Recognition of BamD by a nanobody

A surface that mixes acidic, basic and nonpolar side chains poses a problem of matching: a binder must cover the greasy patches while replacing the water it strips from the charged groups between them. The helices and adjoining loop at this site on BamD, a bacterial outer membrane protein assembly factor, form such a surface.

Target sequence: MWGRAHQDQQLPKDERHSQEQRKRFLKRMAPLLYAGLVGLSLLLTTLAAPQGNVSRGPLLDPRSPELERAARHDLEVARFYIKRKKWKAAEGRLQAIVRDHPAFSRIAEVYFLLGEVYRHTGRRDLAIELYSRVIEEFPTHEFAEQARERLRSMGASPTKGGA

Starting nanobody: QVQLQESGGGLVQPGGSLRLSCAASGFTFSYWSMSWVRQAPGEGREWVSSISLSGGDIYYADSVKGRFTIARDNVKNTLYLLMDSLKSDDTAVYYCARIFIVTGKLDSWGQGTQVTVSS

Folding the sequences together gives this model.
Amino acid sequence: MWGRAHQDQQLPKDERHSQEQRKRFLKRMAPLLYAGLVGLSLLLTTLAAPQGNVSRGPLLDPRSPELERAARHDLEVARFYIKRKKWKAAEGRLQAIVRDHPAFSRIAEVYFLLGEVYRHTGRRDLAIELYSRVIEEFPTHEFAEQARERLRSMGASPTKGGA
Amino acid sequence: QVQLQESGGGLVQPGGSLRLSCAASGFTFSYWSMSWVRQAPGEGREWVSSISLSGGDIYYADSVKGRFTIARDNVKNTLYLLMDSLKSDDTAVYYCARIFIVTGKLDSWGQGTQVTVSS
Repeated sequence: MWGRAHQDQQLPKDERHSQEQRKRFLKRMAPLLYAGLVGLSLLLTTLAAPQGNVSRGPLLDPRSPELERAARHDLEVARFYIKRKKWKAAEGRLQAIVRDHPAFSRIAEVYFLLGEVYRHTGRRDLAIELYSRVIEEFPTHEFAEQARERLRSMGASPTKGGA
Repeated sequence: QVQLQESGGGLVQPGGSLRLSCAASGFTFSYWSMSWVRQAPGEGREWVSSISLSGGDIYYADSVKGRFTIARDNVKNTLYLLMDSLKSDDTAVYYCARIFIVTGKLDSWGQGTQVTVSS
């Protein structure tokens, strides 16, 4: 097995300042992850493509049975941690799904549960963004209705004059 | 659908100032983090600054820190970039963009406004 060094700290500084700032920004604003910052087509996805199932080419089905099973496993582990109020442990598992499995068939649930974790850990802005993502991408999903309810209970109201 | 429209660009001398605006519609602006990115001729897009949905967290590229100020008005659904001490290297088309903070992906942006700093 191989380790993946995503991001390299030793990049030449003259051409990569903006890329390094973007990485720092993502780490500060979301201590979670930035699935695809390093591993997407922009930076390290080409480095990640070559091995095993993931290395079968960048055009493989993003919902392959293996990928679905891996994401489902992490989701069930996260749900177990949430039931026990182990918010940080749940956070790590949910973040991994968002990073590594953005096409997961249950991604709406993942976004919602990650919003719940952020709400319970006092990270209000992050929770609002996750709920908003569920509502926008999956407007008829049961988790979109739950996300709307959460936004109402948090006192988050749309600003007048937009949309 | 998401609509973002930048304005306020123009021609300015080195050391000068400009204020860019971005009018947002088609989505609940106050629920989303926003960014400014720029693209100089013949170059890729460069991230400039981002601001969280409440305005509580603000970030700048090293190349603009101390000279540019990002702000938002969630009542008017408008994003701003106040640019001071402009340099020729700041010449670019500036885009307002919506960012999904969890992934760092920009998922919508406008048509851009040209900023030209000529000596």

Numbering is sequential along each chain and follows no antibody convention. Every structure and every effect on binding described here comes from computation, with no experiment behind it.

In the starting design, which is the first running best, CDR1 lies against target Ile128, Ser132 and the loop around Ser157, while CDR2 meets target Asp125. CDR3 rests on target Tyr111 and Leu130 and forms salt bridges to Arg133 and Glu136.

1. I99L, in CDR3, leaves predicted binding about the same. Either isomer only grazes target Glu129, so the branching of this side chain seems to matter little, although the pose shifts. The swap is not kept.

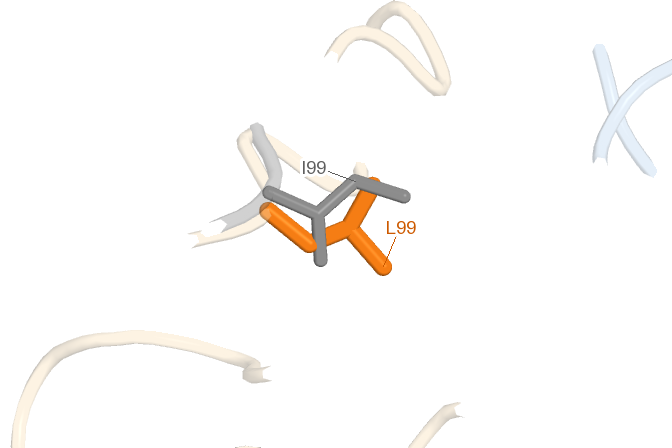
I99L, with no target residue near enough to draw; close-ups show old side chains in gray, new ones in orange and target residues in blue. The close-ups each come from a single predicted structure, whose polar contacts are dashed; only those that persist from model to model count as bonds in the text.

2. Y31F+S54N+F100D gives a far poorer predicted binder and is dropped. In the running best, binder Tyr31 hydrogen-bonds to the backbone of target Ala156 and Ser157, Ser54 bonds to target Asp125, and Phe100 lies against target Tyr111, Leu130 and Arg133. The variant cannot be placed reliably. Losing the tyrosine hydroxyl or putting a carboxylate on a nonpolar patch could each be costly, but the effects cannot be separated.

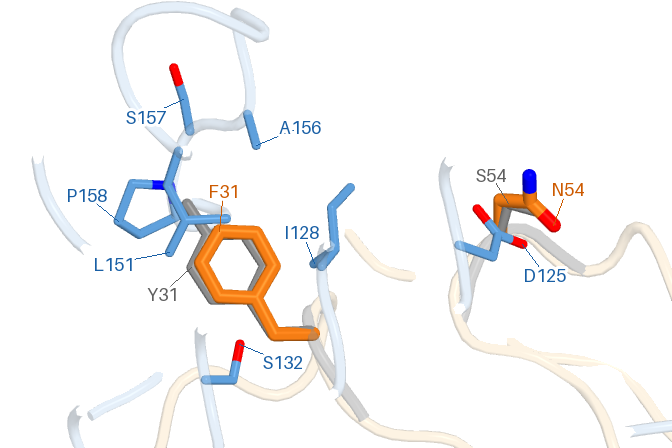
Y31F and S54N laid onto the earlier pose, near target Asp125, Ile128, Ser132, Ala156 and Ser157.

3. G26N, in CDR1, is neutral by the score and is not retained. Neither residue makes lasting contact with the target. A shift in pose brings binder Asp57 near the like-charged target Asp125, at no evident net cost.

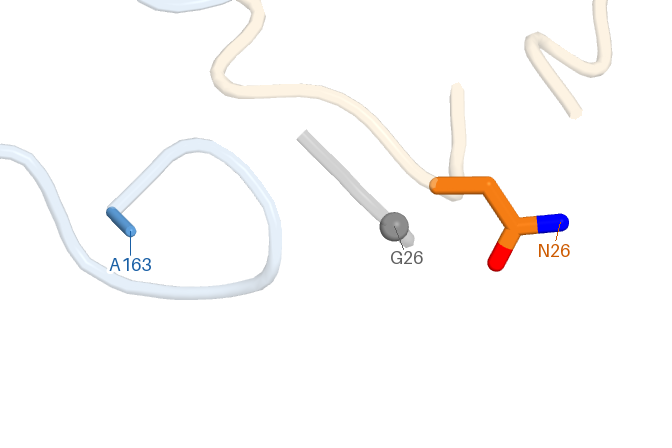
G26N beside target Ala163.

4. T28Y+W32F+L106F is computed to be favorable and becomes the running best. In CDR1, Tyr28 brushes target Thr159 where threonine brushed Pro158, and Phe32 keeps tryptophan's contacts with target Ser132 and Arg133 but gives up Glu136. In CDR3, Phe106 reaches target Leu40, whereas leucine had no regular partner. As the pose moves, binder Ile101 loses its backbone hydrogen bond to target Glu129, and binder Asp57 nears target Asp125. No single swap can be credited from this variant.

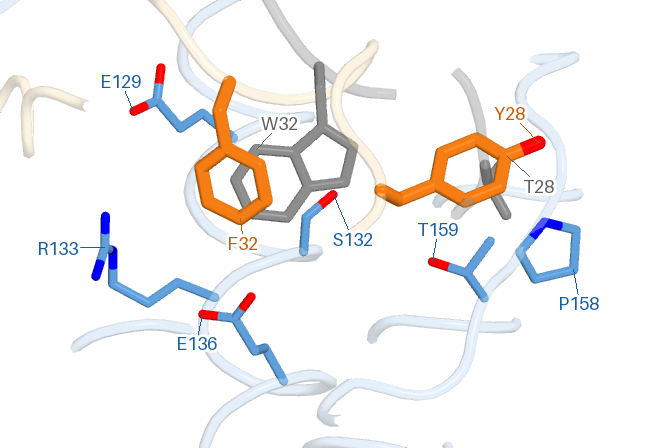
W32F and T28Y with target Ser132, Arg133, Glu136, Pro158 and Thr159.

5. I101S yields a better predicted binder and is carried forward. This CDR3 isoleucine lay against target Phe25 and Leu126; serine instead hydrogen-bonds to target Glu129 through both its hydroxyl and its backbone. The pose adjusts so that binder Val102 meets target Gln95 and binder Thr103 meets target Arg99, while binder Ser33 releases Glu129. A small donor probably satisfies the carboxylate and lets the rest of the loop settle against the helices.

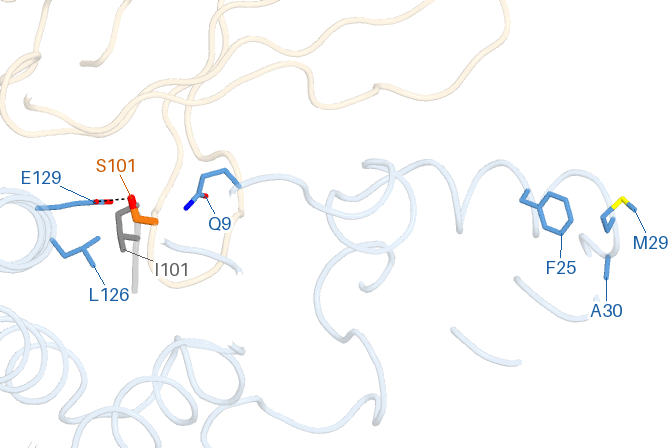
I101S among target Phe25, Met29, Leu126 and Glu129.

6. F100K is far inferior by the score, so phenylalanine stays. Its ring sits among target Val98, Tyr111, Leu130 and Arg133, and with lysine no dependable complex emerges. The likely reason is that a flexible cation replaces a broad nonpolar face, and does so beside a positively charged arginine.

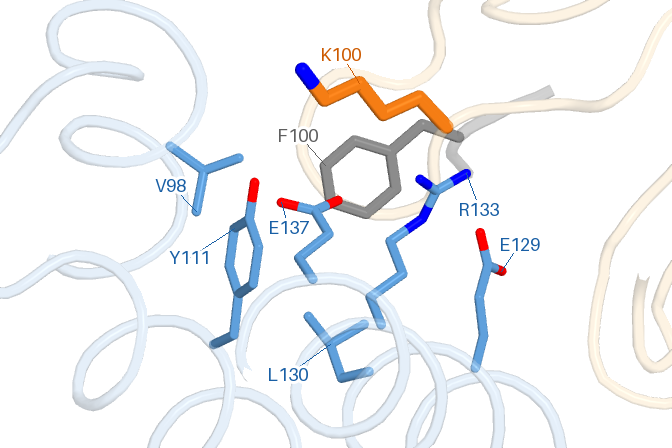
F100K laid onto the earlier pose, among target Val98, Tyr111, Leu130 and Arg133.

7. R98G is computed to be strongly unfavorable and is discarded. Binder Arg98, at the base of CDR3, forms a salt bridge with target Glu136 despite lying close to target Arg133. The glycine variant has no well-defined pose. The ion pair apparently outweighs the nearby repulsion, though glycine may also loosen the loop.

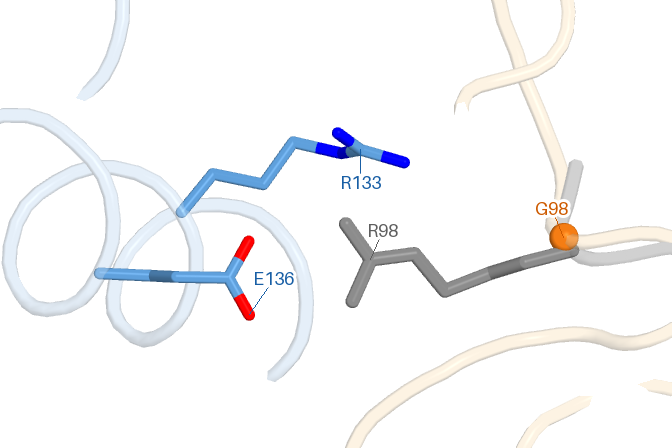
R98G laid onto the earlier pose, beside target Arg133 and Glu136.

8. Y28N+Y31W+V102T makes a much poorer predicted binder, and the running best stands. Binder Tyr28 by now rests on target Pro158 and Thr159, Tyr31 fits between target Ile128, Ser132 and the loop, and Val102 touches target Gln95, Val98, Leu114 and Leu130. The variant's placement is uncertain. A lost ring at 28, a bulkier ring at 31 and a hydroxyl among leucines at 102 are all possible causes.

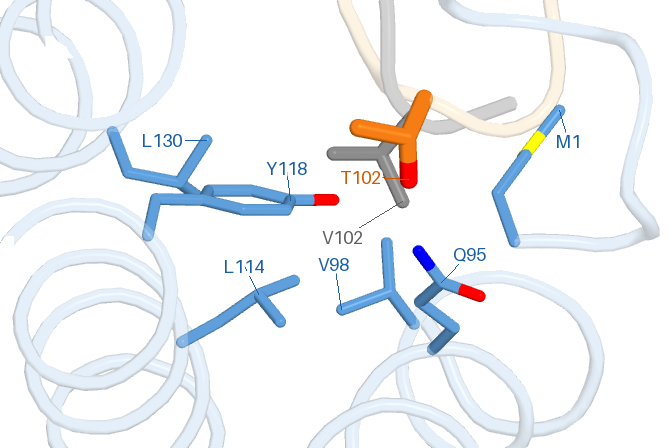
V102T laid onto the earlier pose, among target Gln95, Val98, Leu114 and Leu130.

9. Y31I is greatly inferior by the score and is set aside. Tyrosine spans target Ile128, Ser132 and Ala156 through Pro158, and hydrogen-bonds to the Ser157 backbone. The isoleucine variant yields no trustworthy arrangement. Its branched aliphatic side chain offers neither a flat face nor a polar group, which suggests that this niche needs one or both.

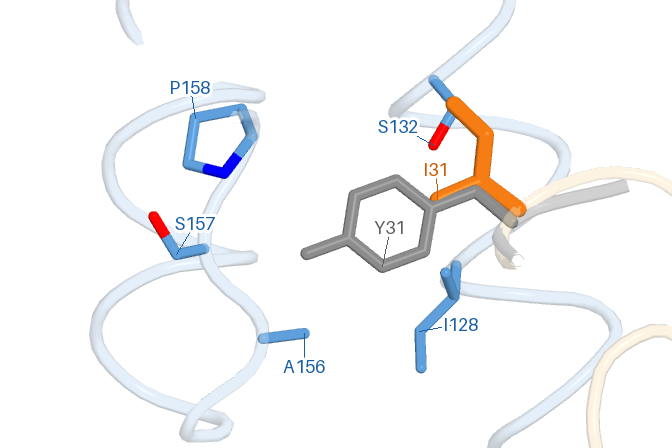
Y31I laid onto the earlier pose, with target Ile128, Ser132, Ala156, Ser157 and Pro158.

10. F32W, a return to the starting residue, is computed to be unfavorable. Tryptophan retains the contacts with target Ser132 and Arg133 and adds Glu129, but the pose shifts, and binder Val102 and Thr103 lose target Gln95 and Arg99, respectively. The larger ring seems to gain local contact at the expense of CDR3. Phe32 is kept, now with evidence of its own value in this background.

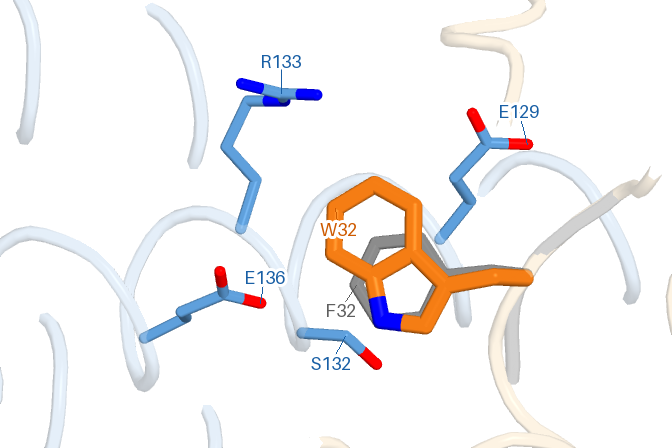
F32W in the new pose, with target Glu129, Ser132, Arg133 and Glu136.

11. With S54R, in CDR2, the nanobody is a poorer predicted binder, and serine remains. The hydrogen bond to target Asp125 becomes a salt bridge, but the arginine also approaches target Arg124, and binder Tyr31 loses its packing against target Ser157. Repulsion and the displacement caused by a long side chain plausibly cost more than the ion pair returns.

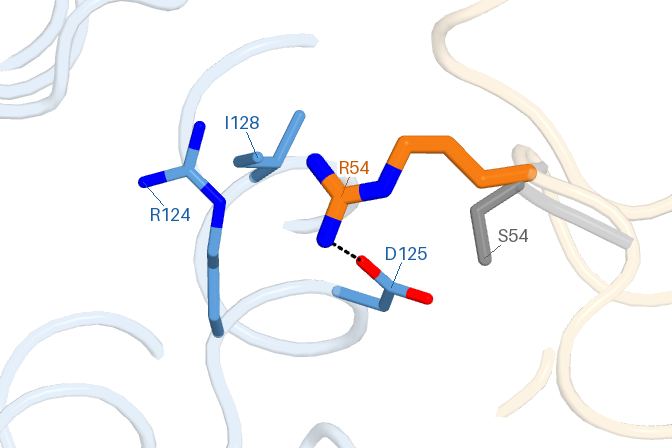
S54R in the new pose, with target Arg124, Asp125 and Ile128.

12. Y59N+S101D+K105W is computed to be highly unfavorable and is not adopted. Binder Tyr59 and Lys105 have no persistent target partners in the running best, whereas Ser101 bonds to target Glu129. An aspartate facing that glutamate is the natural suspect, but with simultaneous swaps and no reliable structure this remains an inference.

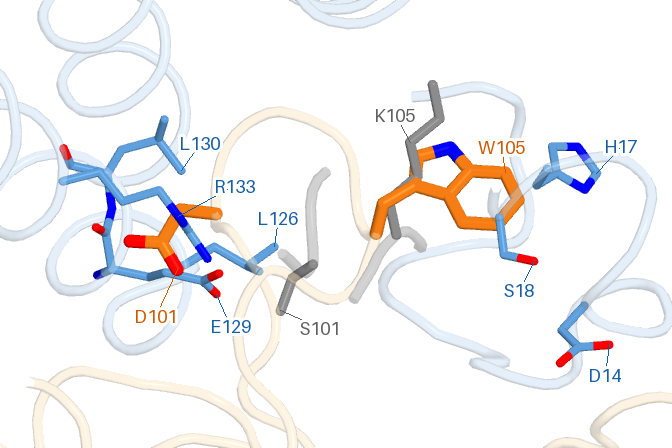
K105W and S101D laid onto the earlier pose, near target Asp14, His17, Ser18, Glu129 and Arg133.

13. Y28T+Y31K+I99E is a far poorer predicted binder and is also dropped. It removes the binder rings that lie along target Ala156 through Thr159, and places an acid where Ile99 skims target Glu129 and Arg133. No convincing pose results. Losing Tyr31 might suffice, as Y31I suggests, but the other swaps may contribute.

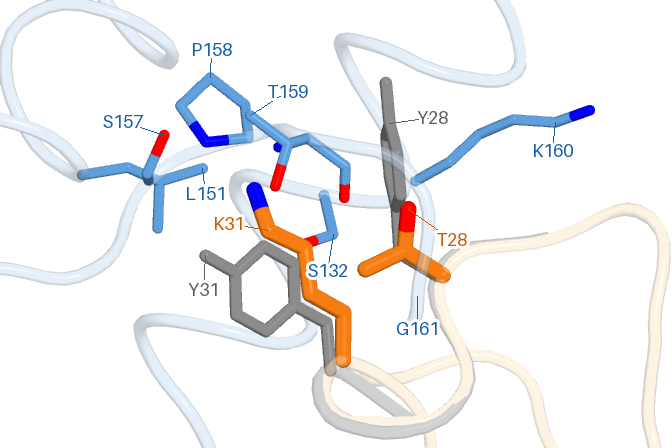
Y31K and Y28T laid onto the earlier pose, near target Ser132, Leu151, Ser157, Pro158 and Thr159.

14. S54K is inferior by the score, leaving the running best unchanged. Lysine makes only glancing contact with target Asp125, so serine's hydrogen bond is lost without a salt bridge to replace it. Together with S54R, this suggests that a short neutral donor suits the position better than a long cation.

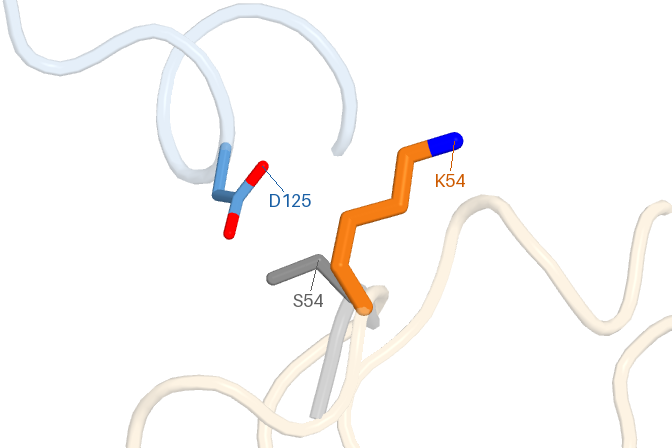
S54K in the new pose, beside target Asp125.

15. Y28M+Y59F+V102I makes no appreciable difference to predicted binding and is not kept. Binder Met28 holds target Pro158 and trades Thr159 for Ser132, while Phe59 gains contact with target Phe25 and Arg28. Binder Ile102 keeps target Leu130 and reaches Tyr118, but leaves Gln95, Val98 and Leu114. These nonpolar replacements may each be tolerated, or their gains and losses may cancel.

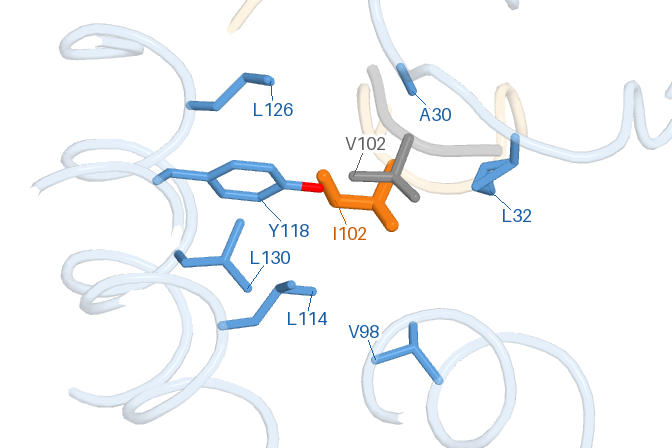
V102I in the new pose, among target Val98, Leu114, Tyr118 and Leu130.

16. Y28T+S54N+T103N is computed to be unfavorable and is left behind. Binder Thr28 only skirts target Pro158 and Lys160, where tyrosine lay against the loop. Binder Asn54 preserves the hydrogen bond to target Asp125, and Asn103 keeps target Arg99 but loses Val98. Reduced packing at 28 and 103 is a reasonable explanation, though neither is tested alone.

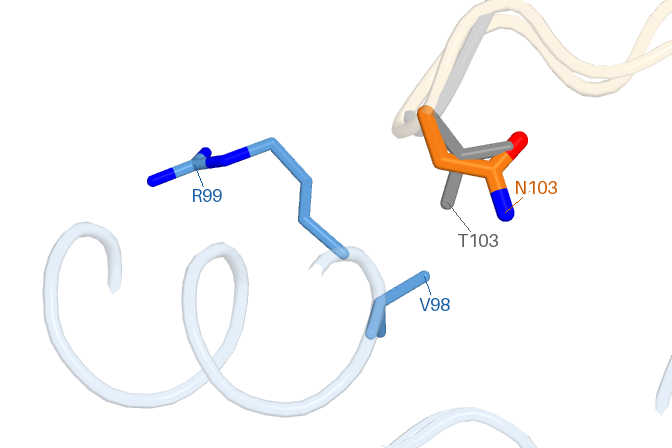
T103N in the new pose, with target Val98 and Arg99.

17. Y31H is superior by the score and becomes the running best. Histidine keeps contact with target Ile128, Ser132 and Pro158 and adds Leu151. In place of tyrosine's bond to the Ser157 backbone, it hydrogen-bonds to target Ser132 and the Ala156 backbone. The compact ring, with two nitrogens, appears well suited to bridging helix and loop. The pose also shifts, bringing binder Ala71 onto target Trp2 and taking binder Val102 off target Leu130.

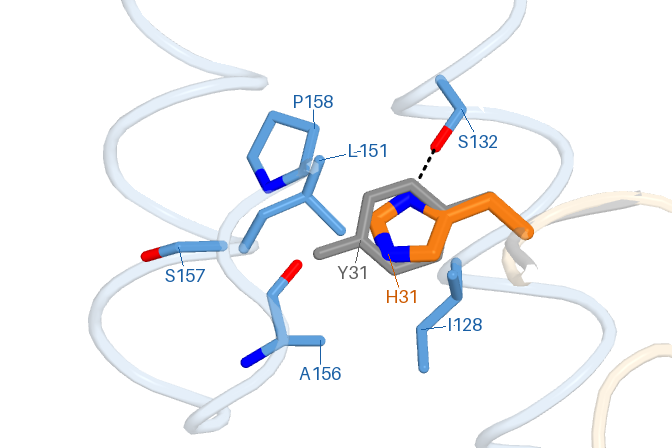
Y31H in the new pose, with target Ile128, Ser132, Leu151, Ala156 and Pro158.

The best design overall carries T28Y+Y31H+W32F+I101S+L106F. It is a far better predicted binder than the starting nanobody, and its interface is modelled with confidence.

Final nanobody: QVQLQESGGGLVQPGGSLRLSCAASGFYFSHFSMSWVRQAPGEGREWVSSISLSGGDIYYADSVKGRFTIARDNVKNTLYLLMDSLKSDDTAVYYCARIFSVTGKFDSWGQGTQVTVSS

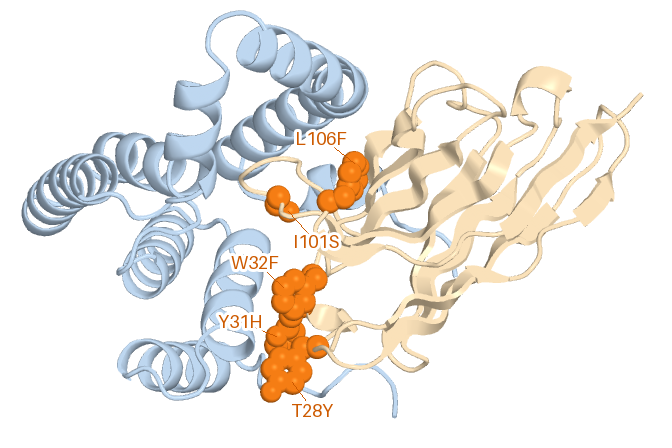
The final complex, with BamD in pale blue, the nanobody in pale orange and side chains that differ from the start as orange spheres.

Against this target, the predictions favor an interface carried mainly by CDR1 and CDR3. In CDR1, they favor a compact, hydrogen-bonding ring at 31, best met by histidine, and phenylalanine over tryptophan at 32. A sizable side chain at 28 covers target Pro158, although the evidence for it, as for binder Phe106, comes only from combined swaps.

In CDR3, the preferred residues are arginine at 98 for target Glu136, an aromatic ring at 100 for the patch around target Tyr111 and Leu130, and a small hydroxyl at 101 for target Glu129. Binder Val102 and Thr103 pack around target Val98, and binder Asp107, never varied, pairs with target Arg133. In CDR2, serine at 54 is the favored partner for target Asp125.

The predictions disfavor charge at 100, glycine at 98, an aliphatic residue at 31, long cations at 54 and, less certainly, an acid at 101. On a surface where opposite charges lie side by side, a short neutral donor can be a better predicted partner for a carboxylate than an added positive charge.